A nanobody against an anti-sigma factor antagonist

The target is the anti-sigma factor antagonist of Amycolatopsis bartoniae: MRVNVEKHGEGTVLAVSGDIDMVTAPEFEKQVLAVVRERPGTLVVDLGGVDFLGSAGLTALVAAHQEAGDHTELKVVAASSATARPLQLTGLDQEIPVFATRDEALGG

The starting nanobody, numbered sequentially along its chain: EVQLVESGGGQVETGGSLRLSCQASGSTISSYFVAWFRQRPGKEREFVATISRSGDYTTYGSSVKGRFTISRDNAKSTVYLQMNSLKPEDTAVYYCYAIDDDDESWGQGTQVTVSS

Here is the predicted structure of the unmutated complex.
Amino acid sequence: MRVNVEKHGEGTVLAVSGDIDMVTAPEFEKQVLAVVRERPGTLVVDLGGVDFLGSAGLTALVAAHQEAGDHTELKVVAASSATARPLQLTGLDQEIPVFATRDEALGG
Amino acid sequence: EVQLVESGGGQVETGGSLRLSCQASGSTISSYFVAWFRQRPGKEREFVATISRSGDYTTYGSSVKGRFTISRDNAKSTVYLQMNSLKPEDTAVYYCYAIDDDDESWGQGTQVTVSS
Repeated sequence: MRVNVEKHGEGTVLAVSGDIDMVTAPEFEKQVLAVVRERPGTLVVDLGGVDFLGSAGLTALVAAHQEAGDHTELKVVAASSATARPLQLTGLDQEIPVFATRDEALGG
Repeated sequence: EVQLVESGGGQVETGGSLRLSCQASGSTISSYFVAWFRQRPGKEREFVATISRSGDYTTYGSSVKGRFTISRDNAKSTVYLQMNSLKPEDTAVYYCYAIDDDDESWGQGTQVTVSS
């Protein structure tokens, strides 16, 4: 699993590649929470390079959403069935805006 | 491999309450995100509620928020859906869904019918 943090104006993109499973999810959570705690206006978690999103990764997104509160708008990019389907089946897409592309998440 | 059995469905009048149970076997429920979905007549399956592995995070579909409460008892390997202030629009088959990193499973569903 690799993580890149990119600045895009007032927004921050956290781009992830590889698998988010029981082994890698602790580092994923640490990286996402570190960015949220810097209080960006918008944080986009781009899962475009993610091949597997397990329940430990979903738990990390829950933690990030709760930490973001009202100060950070948390958004997720998830276009493949490997990432979009888990978000839909756990209902996390009811609380966290999910987009098919980074451009859509950043407002076009 | 986890196996899920829903129970507690039935017929109830508008304004009534029911509590659904989702009991796990074959594995403990404690490692799973657990959600309830429902399929209303003529509709696609829709999200109702979810609870995190620890139970510290819950979320609800907009049509049930404030009326339904999801909870879990990991010692009994059971997740509950308390449904209050039931409406005819809540009539559906209710499904339990569980997922962890190695496994995912659907229950067979339990019918809830709310009469006017």

Every structure and every statement about binding here comes from computation, not measurement.

The first round makes T50Y+T59K in the binder's CDR2, where T50 grazes target T90 and binder T59 rests against target E95. The predicted verdict is a loss. No reliable pose emerges. Lysine could complement E95, but tyrosine may be too large for its site; the pair leaves the cause open.

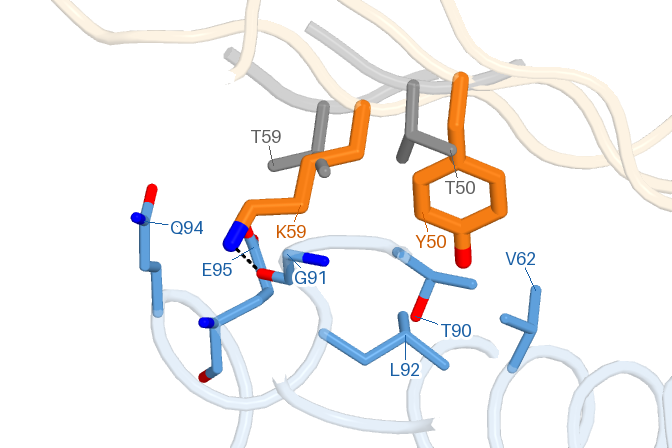
T50Y+T59K near target T90, G91 and E95, with old side chains in gray, new ones in orange and target residues in blue. These views use one predicted model apiece and draw its polar contacts as dashes; only those that persist from model to model count as bonds in the text.

Next, CDR3 is changed by D100S+D101Q. D100 brushes target S55, while D101 hydrogen-bonds to that serine and its backbone. Predicted binding suffers, and the model cannot place the binder confidently. Longer, neutral glutamine may fail to reproduce the aspartate's bonds, though neither mutation is isolated.

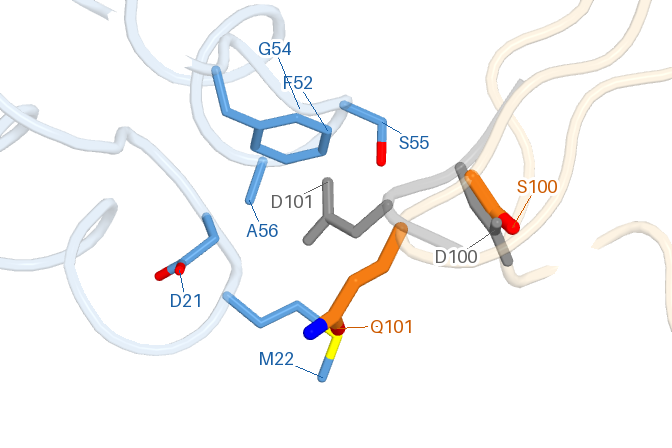
D100S+D101Q, overlaid on the earlier pose, near target G54, S55 and A56.

D101L alone replaces the same partner of target S55. Binding is predicted to be weaker than for the parent, the best design so far, and the pose is uncertain. Target S55 begins a helix, where exposed backbone NH groups welcome a carboxylate; leucine's side chain cannot accept their hydrogen bonds.

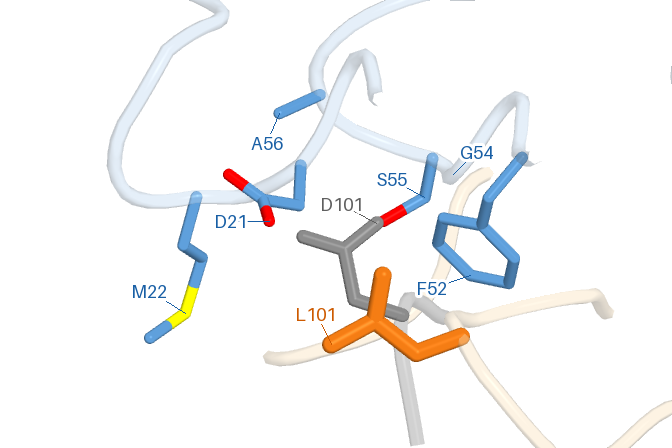
D101L near target G54, S55 and A56.

F33N+I99L alters F33 in CDR1, which packs against target L58, T59, V62 and T90, and I99 in CDR3, which skims target S55 and T90. The computed result is a loss, with no dependable pose. Small, polar asparagine probably covers this largely nonpolar patch poorly, although the leucine may contribute.

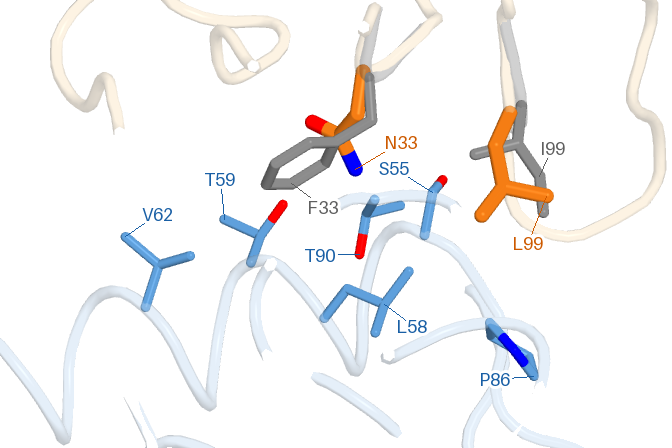
F33N+I99L, overlaid on the earlier pose, near target L58, T59, V62 and T90.

A35L+E104D changes A35 in CDR1, which has no lasting target contact, and E104 in CDR3, which just reaches target L89. The model predicts impaired binding and finds no convincing pose. The old contacts explain little, though leucine might crowd neighboring binder residues.

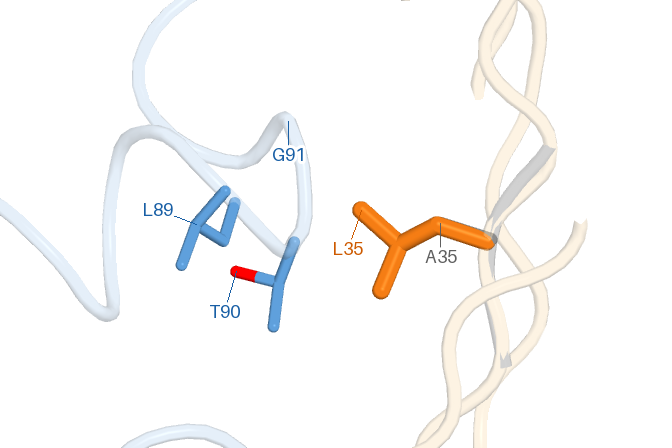
A35L, overlaid on the earlier pose, near target L89, T90 and G91.

I99Q replaces only the isoleucine that skims target S55 and T90. Binding is expected to be weaker than the parent's, and placement is again uncertain. Such light contact hardly accounts for this; a nonpolar residue here may help support CDR3.

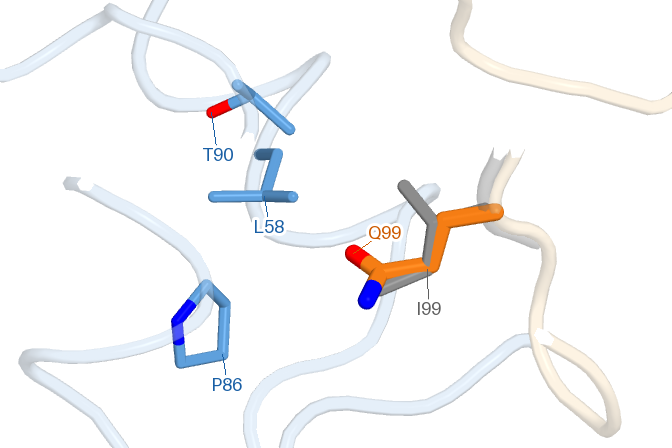
I99Q, overlaid on the earlier pose, near target L58, P86 and T90.

F33Y+Y97F adds a hydroxyl to the ring lying on target L58, T59, V62 and T90, and removes one from the CDR3 ring on target L89. The prediction is a loss, without a trustworthy pose. Burying a hydroxyl at position 33 could be costly, but the one removed from Y97 may also matter.

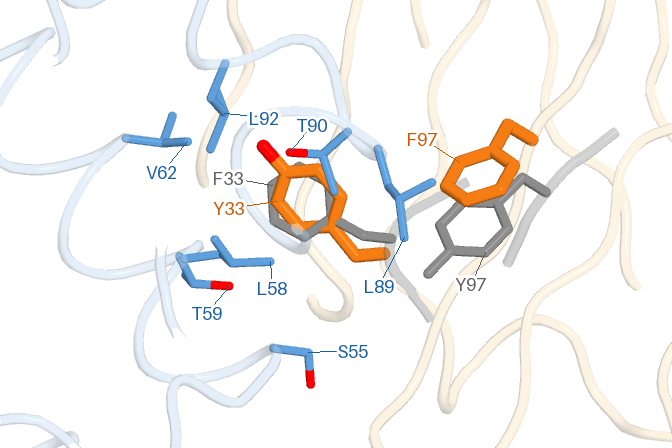
F33Y+Y97F near target L58, V62, L89 and T90.

I29L+Y57W changes I29 in CDR1, which makes no steady target contact, and Y57 in CDR2, which lies against target V62. What follows is a large predicted enhancement, and the variant becomes the parent. W57 spans target V62, L92 and E95, while L29 still has no steady contact. Binder F33 and R53 now pack on target S55, and the backbone of binder S31 hydrogen-bonds to it. The broader indole plausibly fills the surface between the target's helices, though an indirect effect of L29 cannot be excluded.

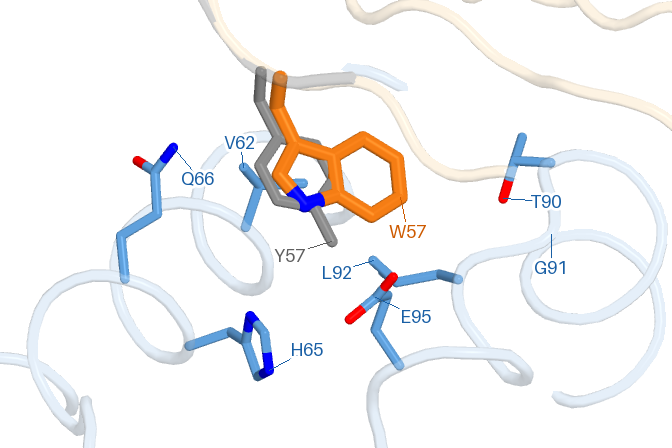
Y57W near target V62, L92 and E95.

S31I+W57F replaces the CDR1 serine whose backbone bonds to target S55 and the tryptophan on target V62, L92 and E95. Modelled binding is weaker than the parent's. F57 keeps the same partners and binder D101 gains contact with target M22, but I31 only grazes S55. Either the lost hydrogen bond or the smaller ring could be responsible.

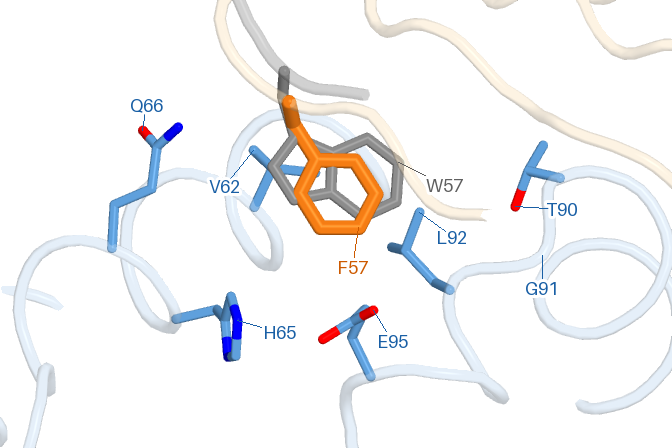
W57F near target V62, L92 and E95.

T50I+E104N comes next. In the current parent, T50 packs against target T90 and bonds to its backbone, while E104 forms a salt bridge with target R85. The predicted verdict is a heavy loss, and no reliable pose remains. Both polar interactions are forfeited, and isoleucine, like tyrosine earlier, may overfill position 50.

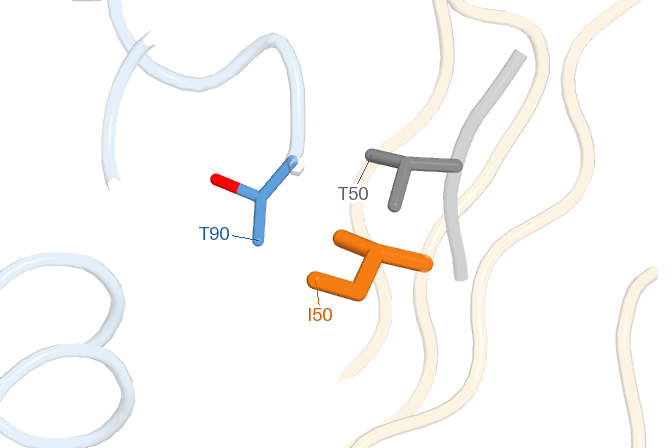
T50I beside target T90.

D100S returns on its own, replacing the aspartate that brushes target S55. Predicted binding improves, and the mutation is kept. S100 lightly touches target G54 and S55, and the backbone of binder D101 gains a hydrogen bond to S55. Removing a charge from this acidic loop may let D101 settle more closely. The earlier loss with D100S+D101Q now points toward the glutamine, although the parent was different.

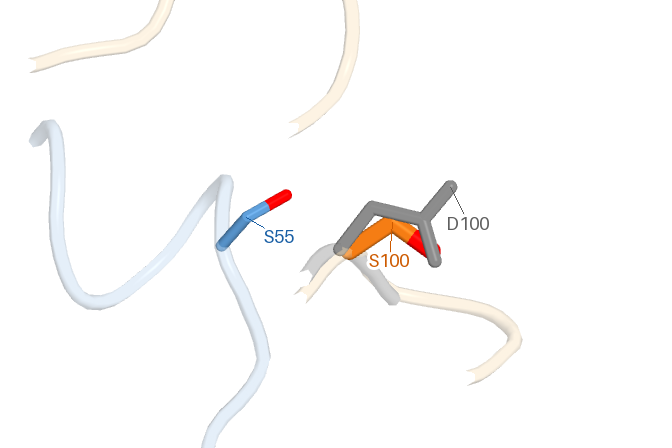
D100S beside target S55.

T50A+D102F shortens the threonine bonded to the backbone of target T90 and replaces a CDR3 aspartate with no steady target contact. Binding is predicted to be stronger than the parent's, so both are carried forward. A50 loses the hydrogen bond but still packs on T90, and F102 meets target M22. Binder F33 also reaches target L92, binder R53 bonds to target S55, and binder T59 touches target G91. An aromatic ring suits methionine and alanine may allow a closer approach, but their shares are unresolved.

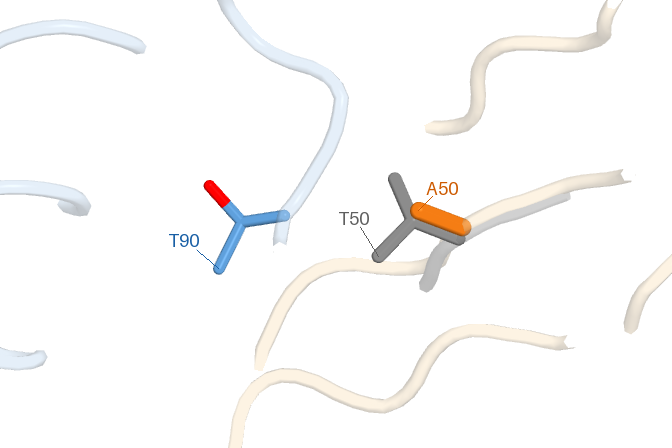
T50A beside target T90.

A50T+D56N restores threonine where alanine touches target T90 and neutralizes a CDR2 aspartate grazing target Q66. The computed verdict is neutral, and the parent stays. T50 regains its bond, the backbone of N56 bonds to Q66, and W57 bonds to target E95, while binder T59 loses target G91. Added hydrogen bonds need not pay, perhaps because they replace bonds to water. Position 50 seems to accept either small residue.

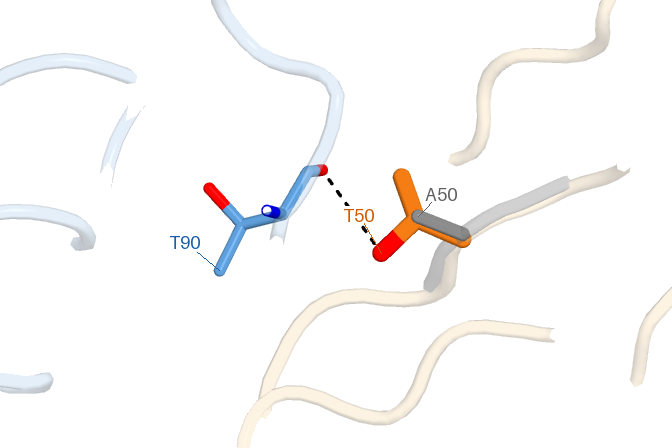
A50T beside target T90.

E104Q removes the charge that pairs with target R85. The model predicts no net effect, and the mutation is not kept. Q104 merely brushes target L89, while W57 gains a hydrogen bond to target E95. The salt bridge appears dispensable, which casts more suspicion on the isoleucine in T50I+E104N, though asparagine is shorter than glutamine.

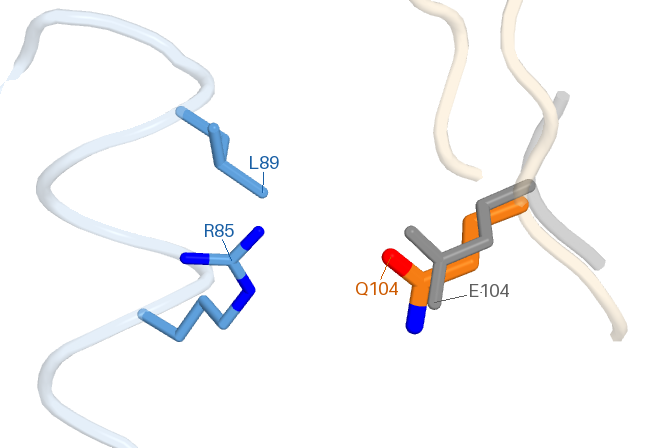
E104Q near target R85 and L89.

W57S+D101R replaces the tryptophan on target V62, L92 and E95 and the aspartate that now packs against target M22, G54 and A56 and hydrogen-bonds to S55 and A56. Expected binding is far weaker than the parent's, with no credible pose. Serine offers little packing surface, and arginine is poorly matched to backbone NH groups, so both probably contribute.

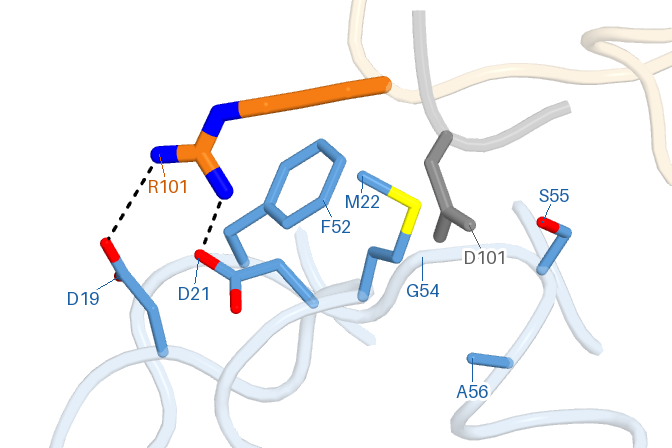
D101R near target D21, M22, G54, S55 and A56.

Y97R+D101P changes the tyrosine on target L89 and that same aspartate at target S55 and A56. The prediction is a large loss, and the binder cannot be placed with confidence. Proline has neither a carboxylate nor a backbone NH, and arginine brings charge to a leucine contact; either could be damaging.

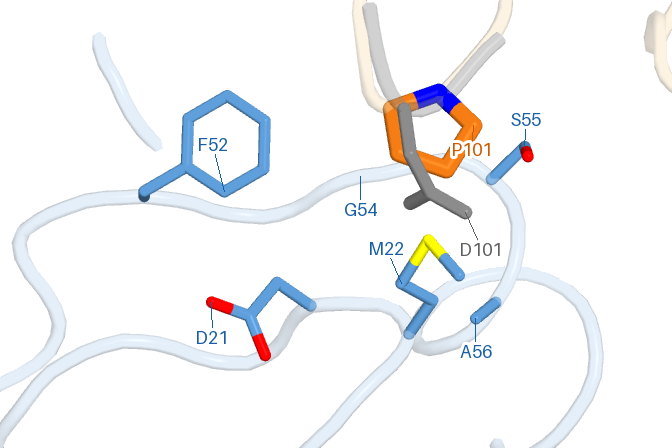
D101P, overlaid on the earlier pose, near target G54, S55 and A56.

The best design overall carries I29L+T50A+Y57W+D100S+D102F. It has a confidently modelled interface and is predicted to bind far better than the starting nanobody.

Its sequence is: EVQLVESGGGQVETGGSLRLSCQASGSTLSSYFVAWFRQRPGKEREFVAAISRSGDWTTYGSSVKGRFTISRDNAKSTVYLQMNSLKPEDTAVYYCYAISDFDESWGQGTQVTVSS

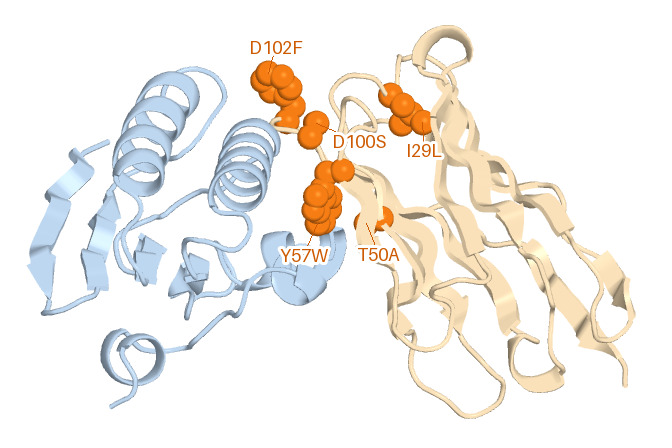
The final complex, with the target in pale blue, the binder in pale orange and side chains that differ from the start as orange spheres.

The predictions favor a binder that combines a polar anchor with broad aromatic packing. The anchor is binder D101, bonded to target S55 and A56 at the start of a helix and assisted there by the S31 backbone and R53. Every variant replacing D101 fares worse, although only leucine is tested alone. Beside it, serine is preferred to aspartate at position 100.

The favored packing places binder F33 over target L58, T59, V62, T90 and L92, and binder W57 over target V62, L92 and E95. Binder F102 covers target M22, while Y97 and framework residues F37 and W106 surround target L89. Framework F47 and binder T59 meet target G91 and Q94, with that threonine also bonding to target E95. Much of the evidence for these preferences comes from paired mutations or modelled contacts alone.

Binder position 50, facing target T90, does best with a small side chain, alanine or threonine. The predictions argue against bulk there, against glutamine in place of I99, and against shrinking the aromatic residues at 33 and 57. They give little reason to pursue extra peripheral hydrogen bonds or to insist on the salt bridge with target R85.